# Residue replacements in an antibody Fv against a bacterial nucleotidyltransferase family protein

The starting design was an antibody Fv, modelled with loops from both chains against a largely helical face of its target, a bacterial nucleotidyltransferase family protein. All structures and binding outcomes here were computed, not measured.

Target sequence: MRYCNALVEGFRVENQTVLSKAFIKQTLLDNRQTLRKYGVKRIGLFGSYVRGTATVASDIDFLVELERLTFRDYMGLALFLEDLFQKDVDLVTPTSIKPGFKPYIEKEIEYVTEL

Starting design: VH: DVQLQESGPSLVKPSQTLSLTCSVTGDDMTDDYESWIRKFPGNRLEYMGYVYLKRRTYYNPSLKSRISITRDTSKNQYYLDLNSVTTEDTATYYCANAIGQYWGQGTLVTVSA VL: DIVLTQSPATLSVTPGNSVSLSCRASQSIYNILHWYQQKSHESPRLLIKFSNQTASGIPSRFSGSGSGTDFTLSINSVETEDFGMYFCQQFLRKPLTFGGGTKLEIK

Structure prediction before any mutation:
Amino acid sequence: MRYCNALVEGFRVENQTVLSKAFIKQTLLDNRQTLRKYGVKRIGLFGSYVRGTATVASDIDFLVELERLTFRDYMGLALFLEDLFQKDVDLVTPTSIKPGFKPYIEKEIEYVTEL
Amino acid sequence: DVQLQESGPSLVKPSQTLSLTCSVTGDDMTDDYESWIRKFPGNRLEYMGYVYLKRRTYYNPSLKSRISITRDTSKNQYYLDLNSVTTEDTATYYCANAIGQYWGQGTLVTVSA
Amino acid sequence: DIVLTQSPATLSVTPGNSVSLSCRASQSIYNILHWYQQKSHESPRLLIKFSNQTASGIPSRFSGSGSGTDFTLSINSVETEDFGMYFCQQFLRKPLTFGGGTKLEIK
């Protein structure tokens, strides 16, 4: 089990680098048991980190399908991902996407396989 | 079911520290958010902050370093400390669990000389 | 900070009529928004979760809609017990913020 805050105690360094898409996806996979605890059925990366336009200030955009959309699971997952990557995240659910944007997100979304 | 109850002073003088207690009965709160919200005269609500998983805290930047939210899981209580209060801190203070699913009844705190 | 602007500030309605309350966000918050009711001398009561999910125990005359920046709370056939304050709240971004509220009052 990989819980950054539970297993690695120490000072957190300020995030000064742009995380790679590959690193983000592998890190999600490495933490699949925790994702399942929050009820994650499927999770994907989209936005600037997929398009290659992310900066150190960019939020990480995740699309997540949850077994149940509850505040506890949503916020718990969002905070877990923020701790894991030391960056702000936008945690989006499929039902929150305006119909006009859905085709664009679906075109660029990169899901983590093997969850 | 979960029940929350605020307790503490109803009158505090400027420059003092406002200290409130939220007592929780029913379920264990160790895995949930414990938060404080206040309502000013004129019906404006402000989310003051929370503590999550014993250690992770969030404080509204408008309160800067004046606020502390802590908990004692052995007593099923959590606490608000707001330092250096002014009359602008006069409000009804609520504790809440699971961000709005369960609220205390609220306690009016007046800051007056 | 994400600003939630509720309109109108006051809405007068005759019981039996239907109303819609607006909440507009300064930037997209997707569906990460709750609606609360607060009657005089009571604590806030959760009505709608995630913009459109009715909370447990809430009458079916209440419904929520919207995503992105524009959100609506609808009350079909307002009852006398519905008068009071209504607030929206976002929880996508820190600081977590509330709207300024809409007072629903008898016409």

Binder residues carry the prefix H: (heavy) or L: (light), and target residues have none. Numbering is sequential along each chain.

At the center, H:Y33, H:Y52, H:I99, L:I32, L:F50 and L:F91 covered a hydrophobic helical patch formed by the target's F71, Y74, M75 and L79. Around it, salt bridges joined H:D32 to R72, H:R56 to E82 and D83, L:R93 to D59 and D90, and L:K94 to E82. Each round altered the best design so far, called the parent.

1. Carrying Y to F at position H:33, Y to N at H:58 and A to G at H:98, the binder was predicted to bind better than the starting design. H:F33 kept the ring against M75 and L79 but, lacking a hydroxyl, lost the hydrogen bond to the M75 backbone. H:58 made no lasting contact and H:98 only grazed F71, before and after. The H:R56 bridge to E82 and a hydrogen bond from L:N31 to T93 also disappeared, so the contacts did not explain the gain. All three replacements were carried forward.

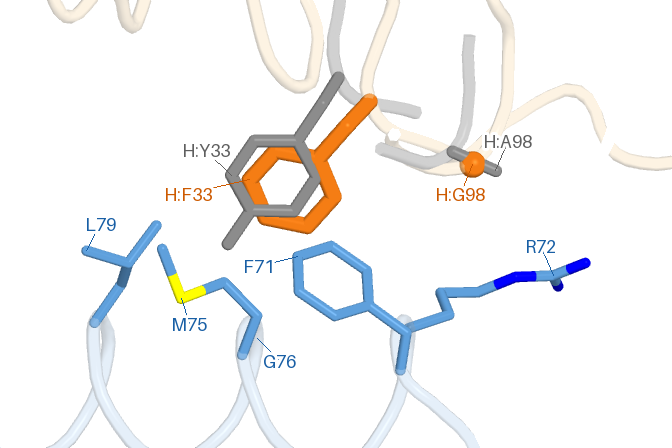
Y to F at H:33 and A to G at H:98, with old side chains gray, new ones orange, and target residues including F71, M75 and L79 blue. The close-ups each come from a single predicted structure, whose polar contacts are dashed; a bond that most other predictions lack is treated as absent in the text.

2. Engineered into the parent, M to K at position H:29 and I to G at H:99 greatly tightened predicted binding. Neither residue at H:29 steadily touched the target. H:I99 had rested on F71, which glycine scarcely reached, while H:Y52 gained a hydrogen bond to Y38 and lost contact with G76. Removing bulk may have let the helix settle better, although neither replacement was tested alone. This variant became the parent.

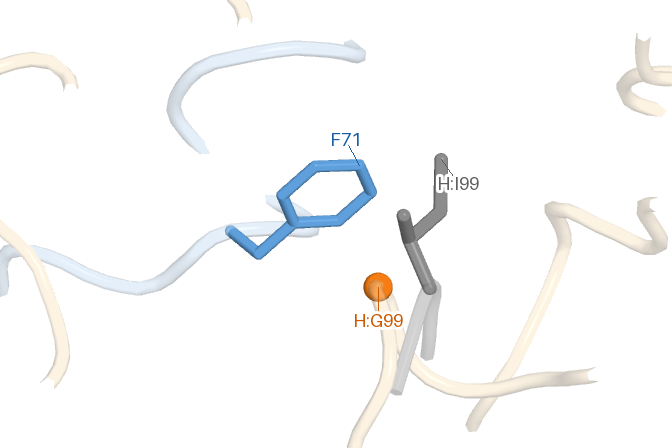
I to G at H:99, beside target F71.

3. Together, F to Y at position H:33, R to H at H:56 and Y to Q at L:30 seemed to hurt modelled binding severely. The restored tyrosine hydrogen-bonded to the backbone of M75 and G76, and L:Q30 kept the V92 contact while bonding to S96. H:R56, which in this parent bridged both E82 and D83 and bonded to the L79 backbone, gave way to a histidine that merely lay against D83. Elsewhere, L:F91 left Y74, and R72 paired with H:D31 but came near the like-charged H:K29. The added hydrogen bonds evidently did not offset the other changes, and the parent stood.

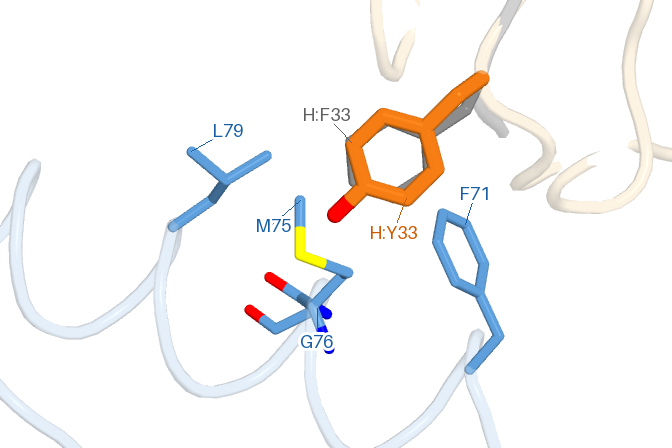
F to Y at H:33 with target F71, M75, G76 and L79, the old binder overlaid on the new pose.

4. The complex with T to D at position H:30 was computed to be about as tight as the parent's. The threonine's backbone had hydrogen-bonded to R72, whereas aspartate only brushed that residue and formed no salt bridge despite its complementary charge. The replacement was not kept.

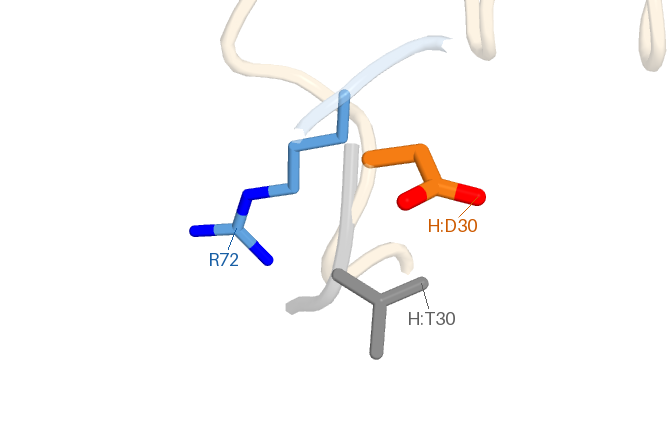
T to D at H:30, beside target R72.

5. Carrying T to E at position H:30, R to N at H:56 and G to L at H:99, the binder was predicted to bind far worse than the parent. H:E30 lost touch with R72, and the short, neutral H:N56 gave up L79, E82 and D83. H:L99 pressed against F71 and M75, returning bulk to the site where its removal had accompanied a gain. Crowding there was one plausible cause, but the effects could not be separated. The parent was retained.

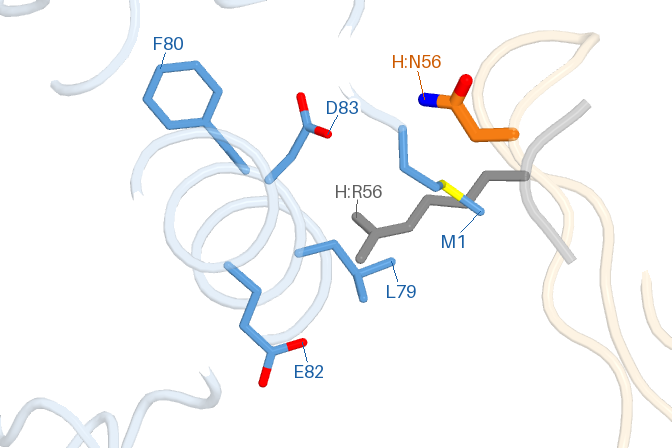
R to N at H:56, with target residues including L79, E82 and D83.

6. Introduced into the parent, T to Y at position H:30 roughly preserved predicted binding. Like aspartate, tyrosine lost the backbone hydrogen bond and only skimmed R72, suggesting that this bond contributed little. Threonine stayed.

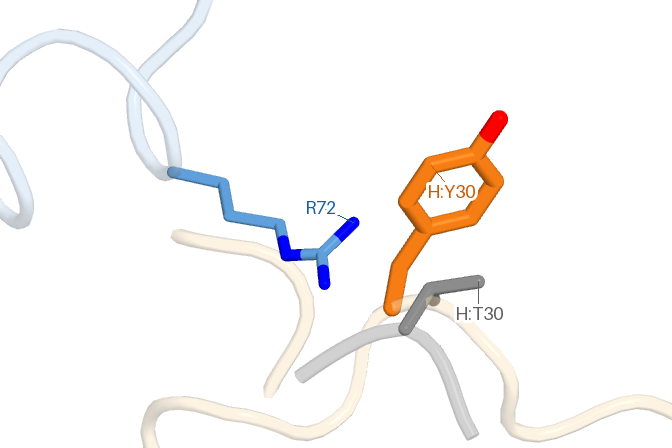
T to Y at H:30, beside target R72.

7. The pairing of F to M at position L:50 with R to F at L:93 appeared to damage modelled binding badly. In the parent, the L:F50 ring lay across L69, T70, F71 and Y74, while L:R93 paired with D59 and D90. The variant could not be placed reliably on the target, so its contacts were unknown. Losing either the broad aromatic face or the positive charge could have been responsible. Both replacements were discarded.

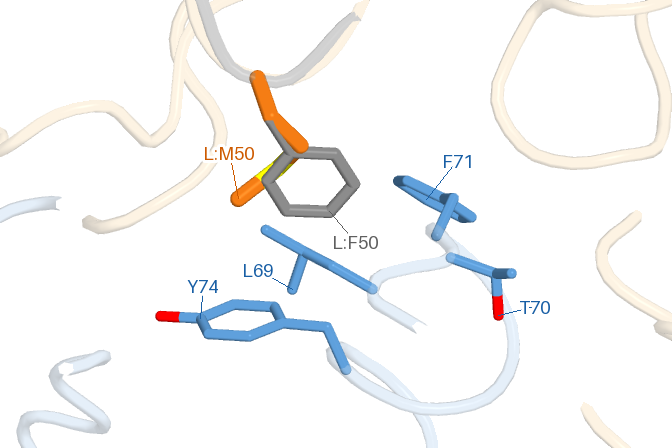
F to M at L:50 with target L69, T70, F71 and Y74, the variant overlaid on the parent's pose.

8. The complex with F to I at position H:33 and F to Y at L:91 was computed to be much looser than the parent's. H:I33 still touched F71, M75 and L79, while L:Y91 held F71 and Y74 but lost M75. A branched side chain may have fitted the patch less well than a flat ring, or the added hydroxyl may have been ill suited to nonpolar surroundings. The parent was unchanged.

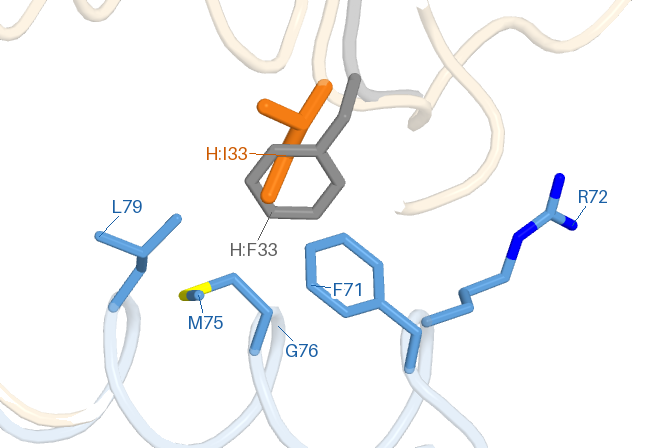
F to I at H:33, with target residues including F71, M75 and L79.

9. Carrying I to A at position L:32, the binder was predicted to bind better than the parent. Alanine maintained the contact with Y74, and neighboring L:N31 regained its hydrogen bond to T93. A methyl group apparently sufficed here, and the smaller side chain may have let the loop sit more favorably. This variant became the parent.

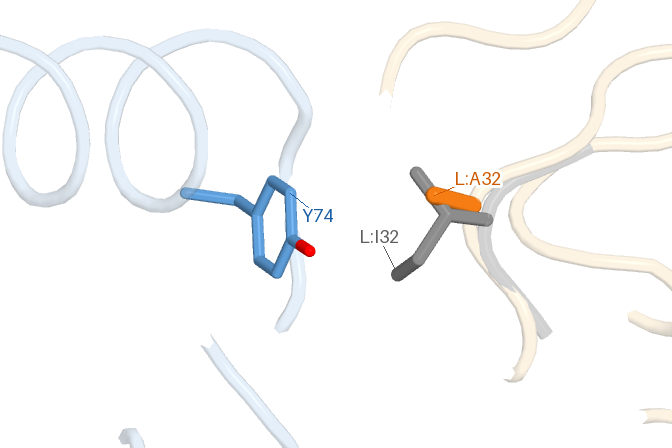
I to A at L:32, beside target Y74.

10. Built into the parent, K to D at position H:29 and R to L at H:56 left predicted binding about the same. H:K29 had only grazed R72, and aspartate made no steady contact. In this parent H:R56 lay against L79, bonded to its backbone and bridged to D83, and leucine did none of these things. Either those contacts were worth little, or reversing the charge near R72 compensated. Neither replacement was kept.

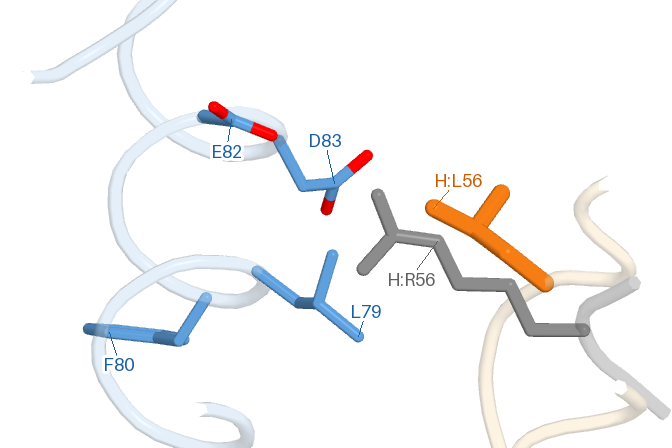
R to L at H:56, with target L79, F80, E82 and D83.

11. On its own, R to V at position H:56 seemed not to matter for modelled binding. Valine also gave up L79 and D83, this time with no second replacement to compensate. The arginine therefore appeared dispensable in this parent, perhaps because its polar contacts barely repaid the cost of shedding water. That cautioned against blaming rounds 3 and 5 on H:56 alone. The parent stood.

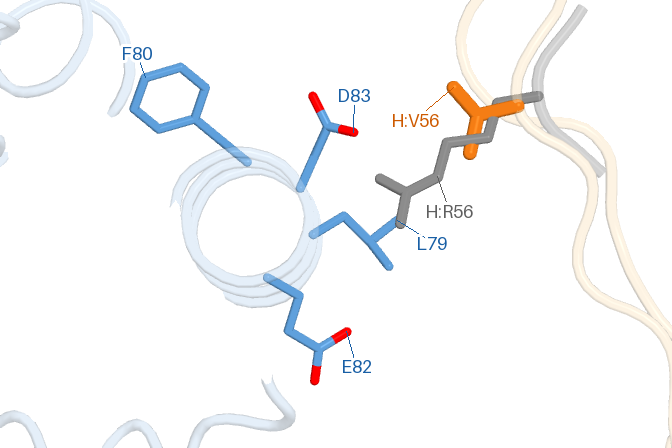
R to V at H:56, with target L79, F80, E82 and D83.

12. The complex with Y to I at position H:50 and G to F at H:99 was computed to be less tight than the parent's. H:I50 lost the tyrosine's contact with L79, while H:F99 spread over F71, M75 and L79, and the binder shifted. H:F33 left F71 and M75 for G76, and L:Y30 left D90, although H:Y52 gained a hydrogen bond to D83 and L:H34 reached F71. The new ring seemed to displace existing packing rather than add to it. The variant was dropped.

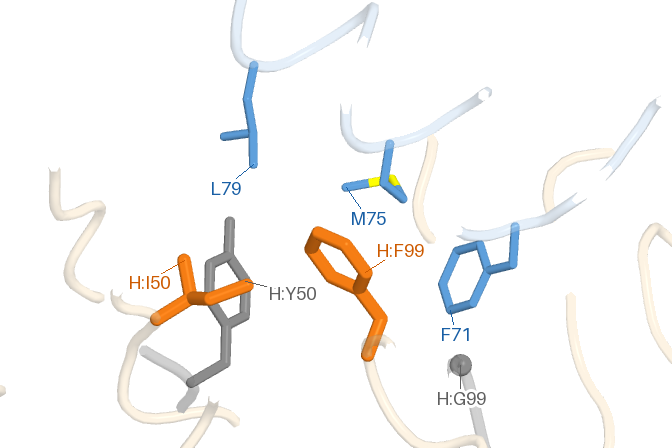
G to F at H:99 and Y to I at H:50, with target F71, M75 and L79.

13. Carrying Y to S at position L:30 and F to L at L:91, the binder was predicted to bind worse than the parent. L:S30 exchanged the tyrosine's packing against the strand residues D90 and V92 for a hydrogen bond to S96, which L:S67 also engaged. L:L91 retained F71 but no longer reached Y74 or M75. The new polar contacts probably could not replace the surface the rings had covered. The parent was retained.

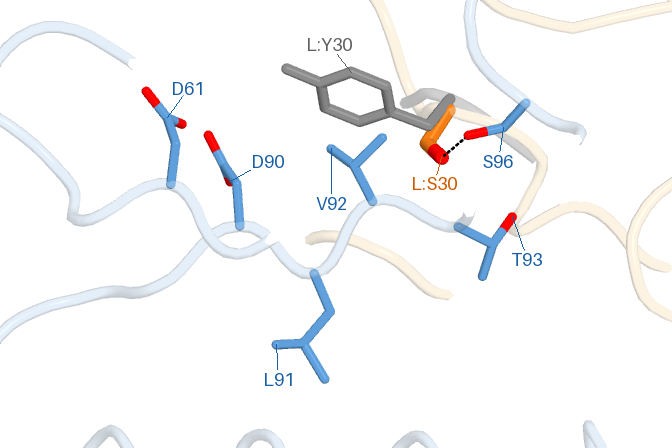
Y to S at L:30, with target residues including D90, V92 and S96.

14. Engineered into the parent, F to L at position H:33, Y to L at H:52 and R to H at L:93 loosened predicted binding. H:L33 held F71 and M75 but lost L79, and H:L52 stayed on L79 but could not hydrogen-bond to Y38. L:H93, shorter and mostly uncharged, offered a hydrogen bond to D90 in place of salt bridges to D59 and D90, and L:Y30 also slipped off D90. Each replacement removed something, so none could be singled out, and none was kept.

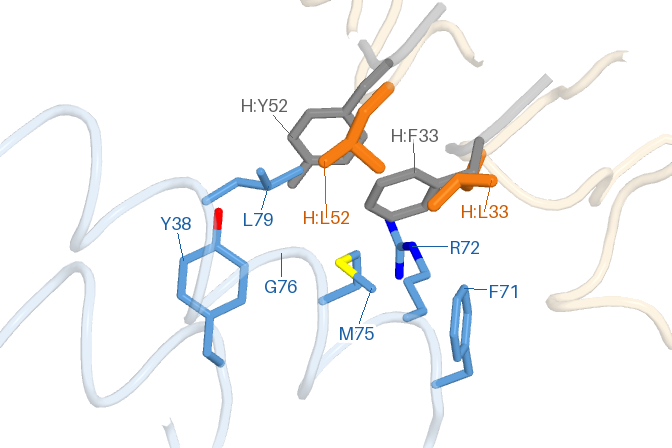
F to L at H:33 and Y to L at H:52, with target residues including Y38, F71, M75 and L79.

15. The replacement S to A at position L:51 appeared to make little difference to modelled binding. Neither residue made lasting contact with the target, so the hydroxyl probably had no role at the interface. Serine stayed.

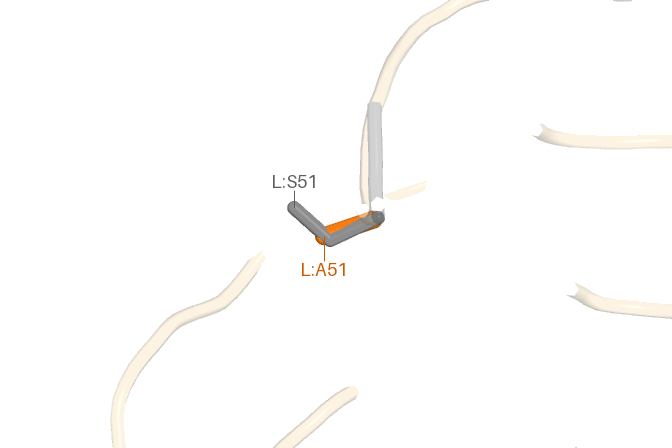
S to A at L:51, with no target residue near enough to be drawn.

The best design was the one from round 9, predicted to bind far better than the starting design. It carried H:K29, H:F33, H:N58, H:G98, H:G99 and L:A32.

Final design: VH: DVQLQESGPSLVKPSQTLSLTCSVTGDDKTDDFESWIRKFPGNRLEYMGYVYLKRRTNYNPSLKSRISITRDTSKNQYYLDLNSVTTEDTATYYCANGGGQYWGQGTLVTVSA VL: DIVLTQSPATLSVTPGNSVSLSCRASQSIYNALHWYQQKSHESPRLLIKFSNQTASGIPSRFSGSGSGTDFTLSINSVETEDFGMYFCQQFLRKPLTFGGGTKLEIK

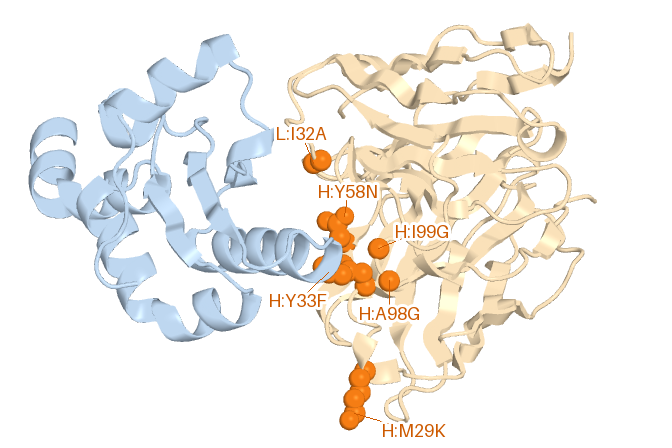
The final complex, with the target pale blue, the binder pale orange, and side chains that differ from the start as orange spheres.

For this target, the predictions favored aromatic cover for the helical patch of F71, Y74, M75 and L79, supplied by phenylalanines at H:33, L:50 and L:91 and tyrosines at H:50 and H:52. Beside these rings they favored small residues: alanine at L:32, the only gain traced to a single replacement, and probably glycine at H:99. At the edges, the best design kept L:Y30 on D90 and V92, L:N31 bonded to T93, and complementary charges, with H:D32 facing R72, L:R93 facing D59 and D90, and L:K94 facing E82. Positions H:30, H:56 and L:51 tolerated the single replacements tried.

The predictions argued against bulk at H:99, against exchanging the central rings for aliphatic side chains or adding hydroxyls at H:33 and L:91, and against removing the charge at L:93, although each of these warnings rested on combined replacements. Overall, they favored a close hydrophobic fit over additional hydrogen bonds.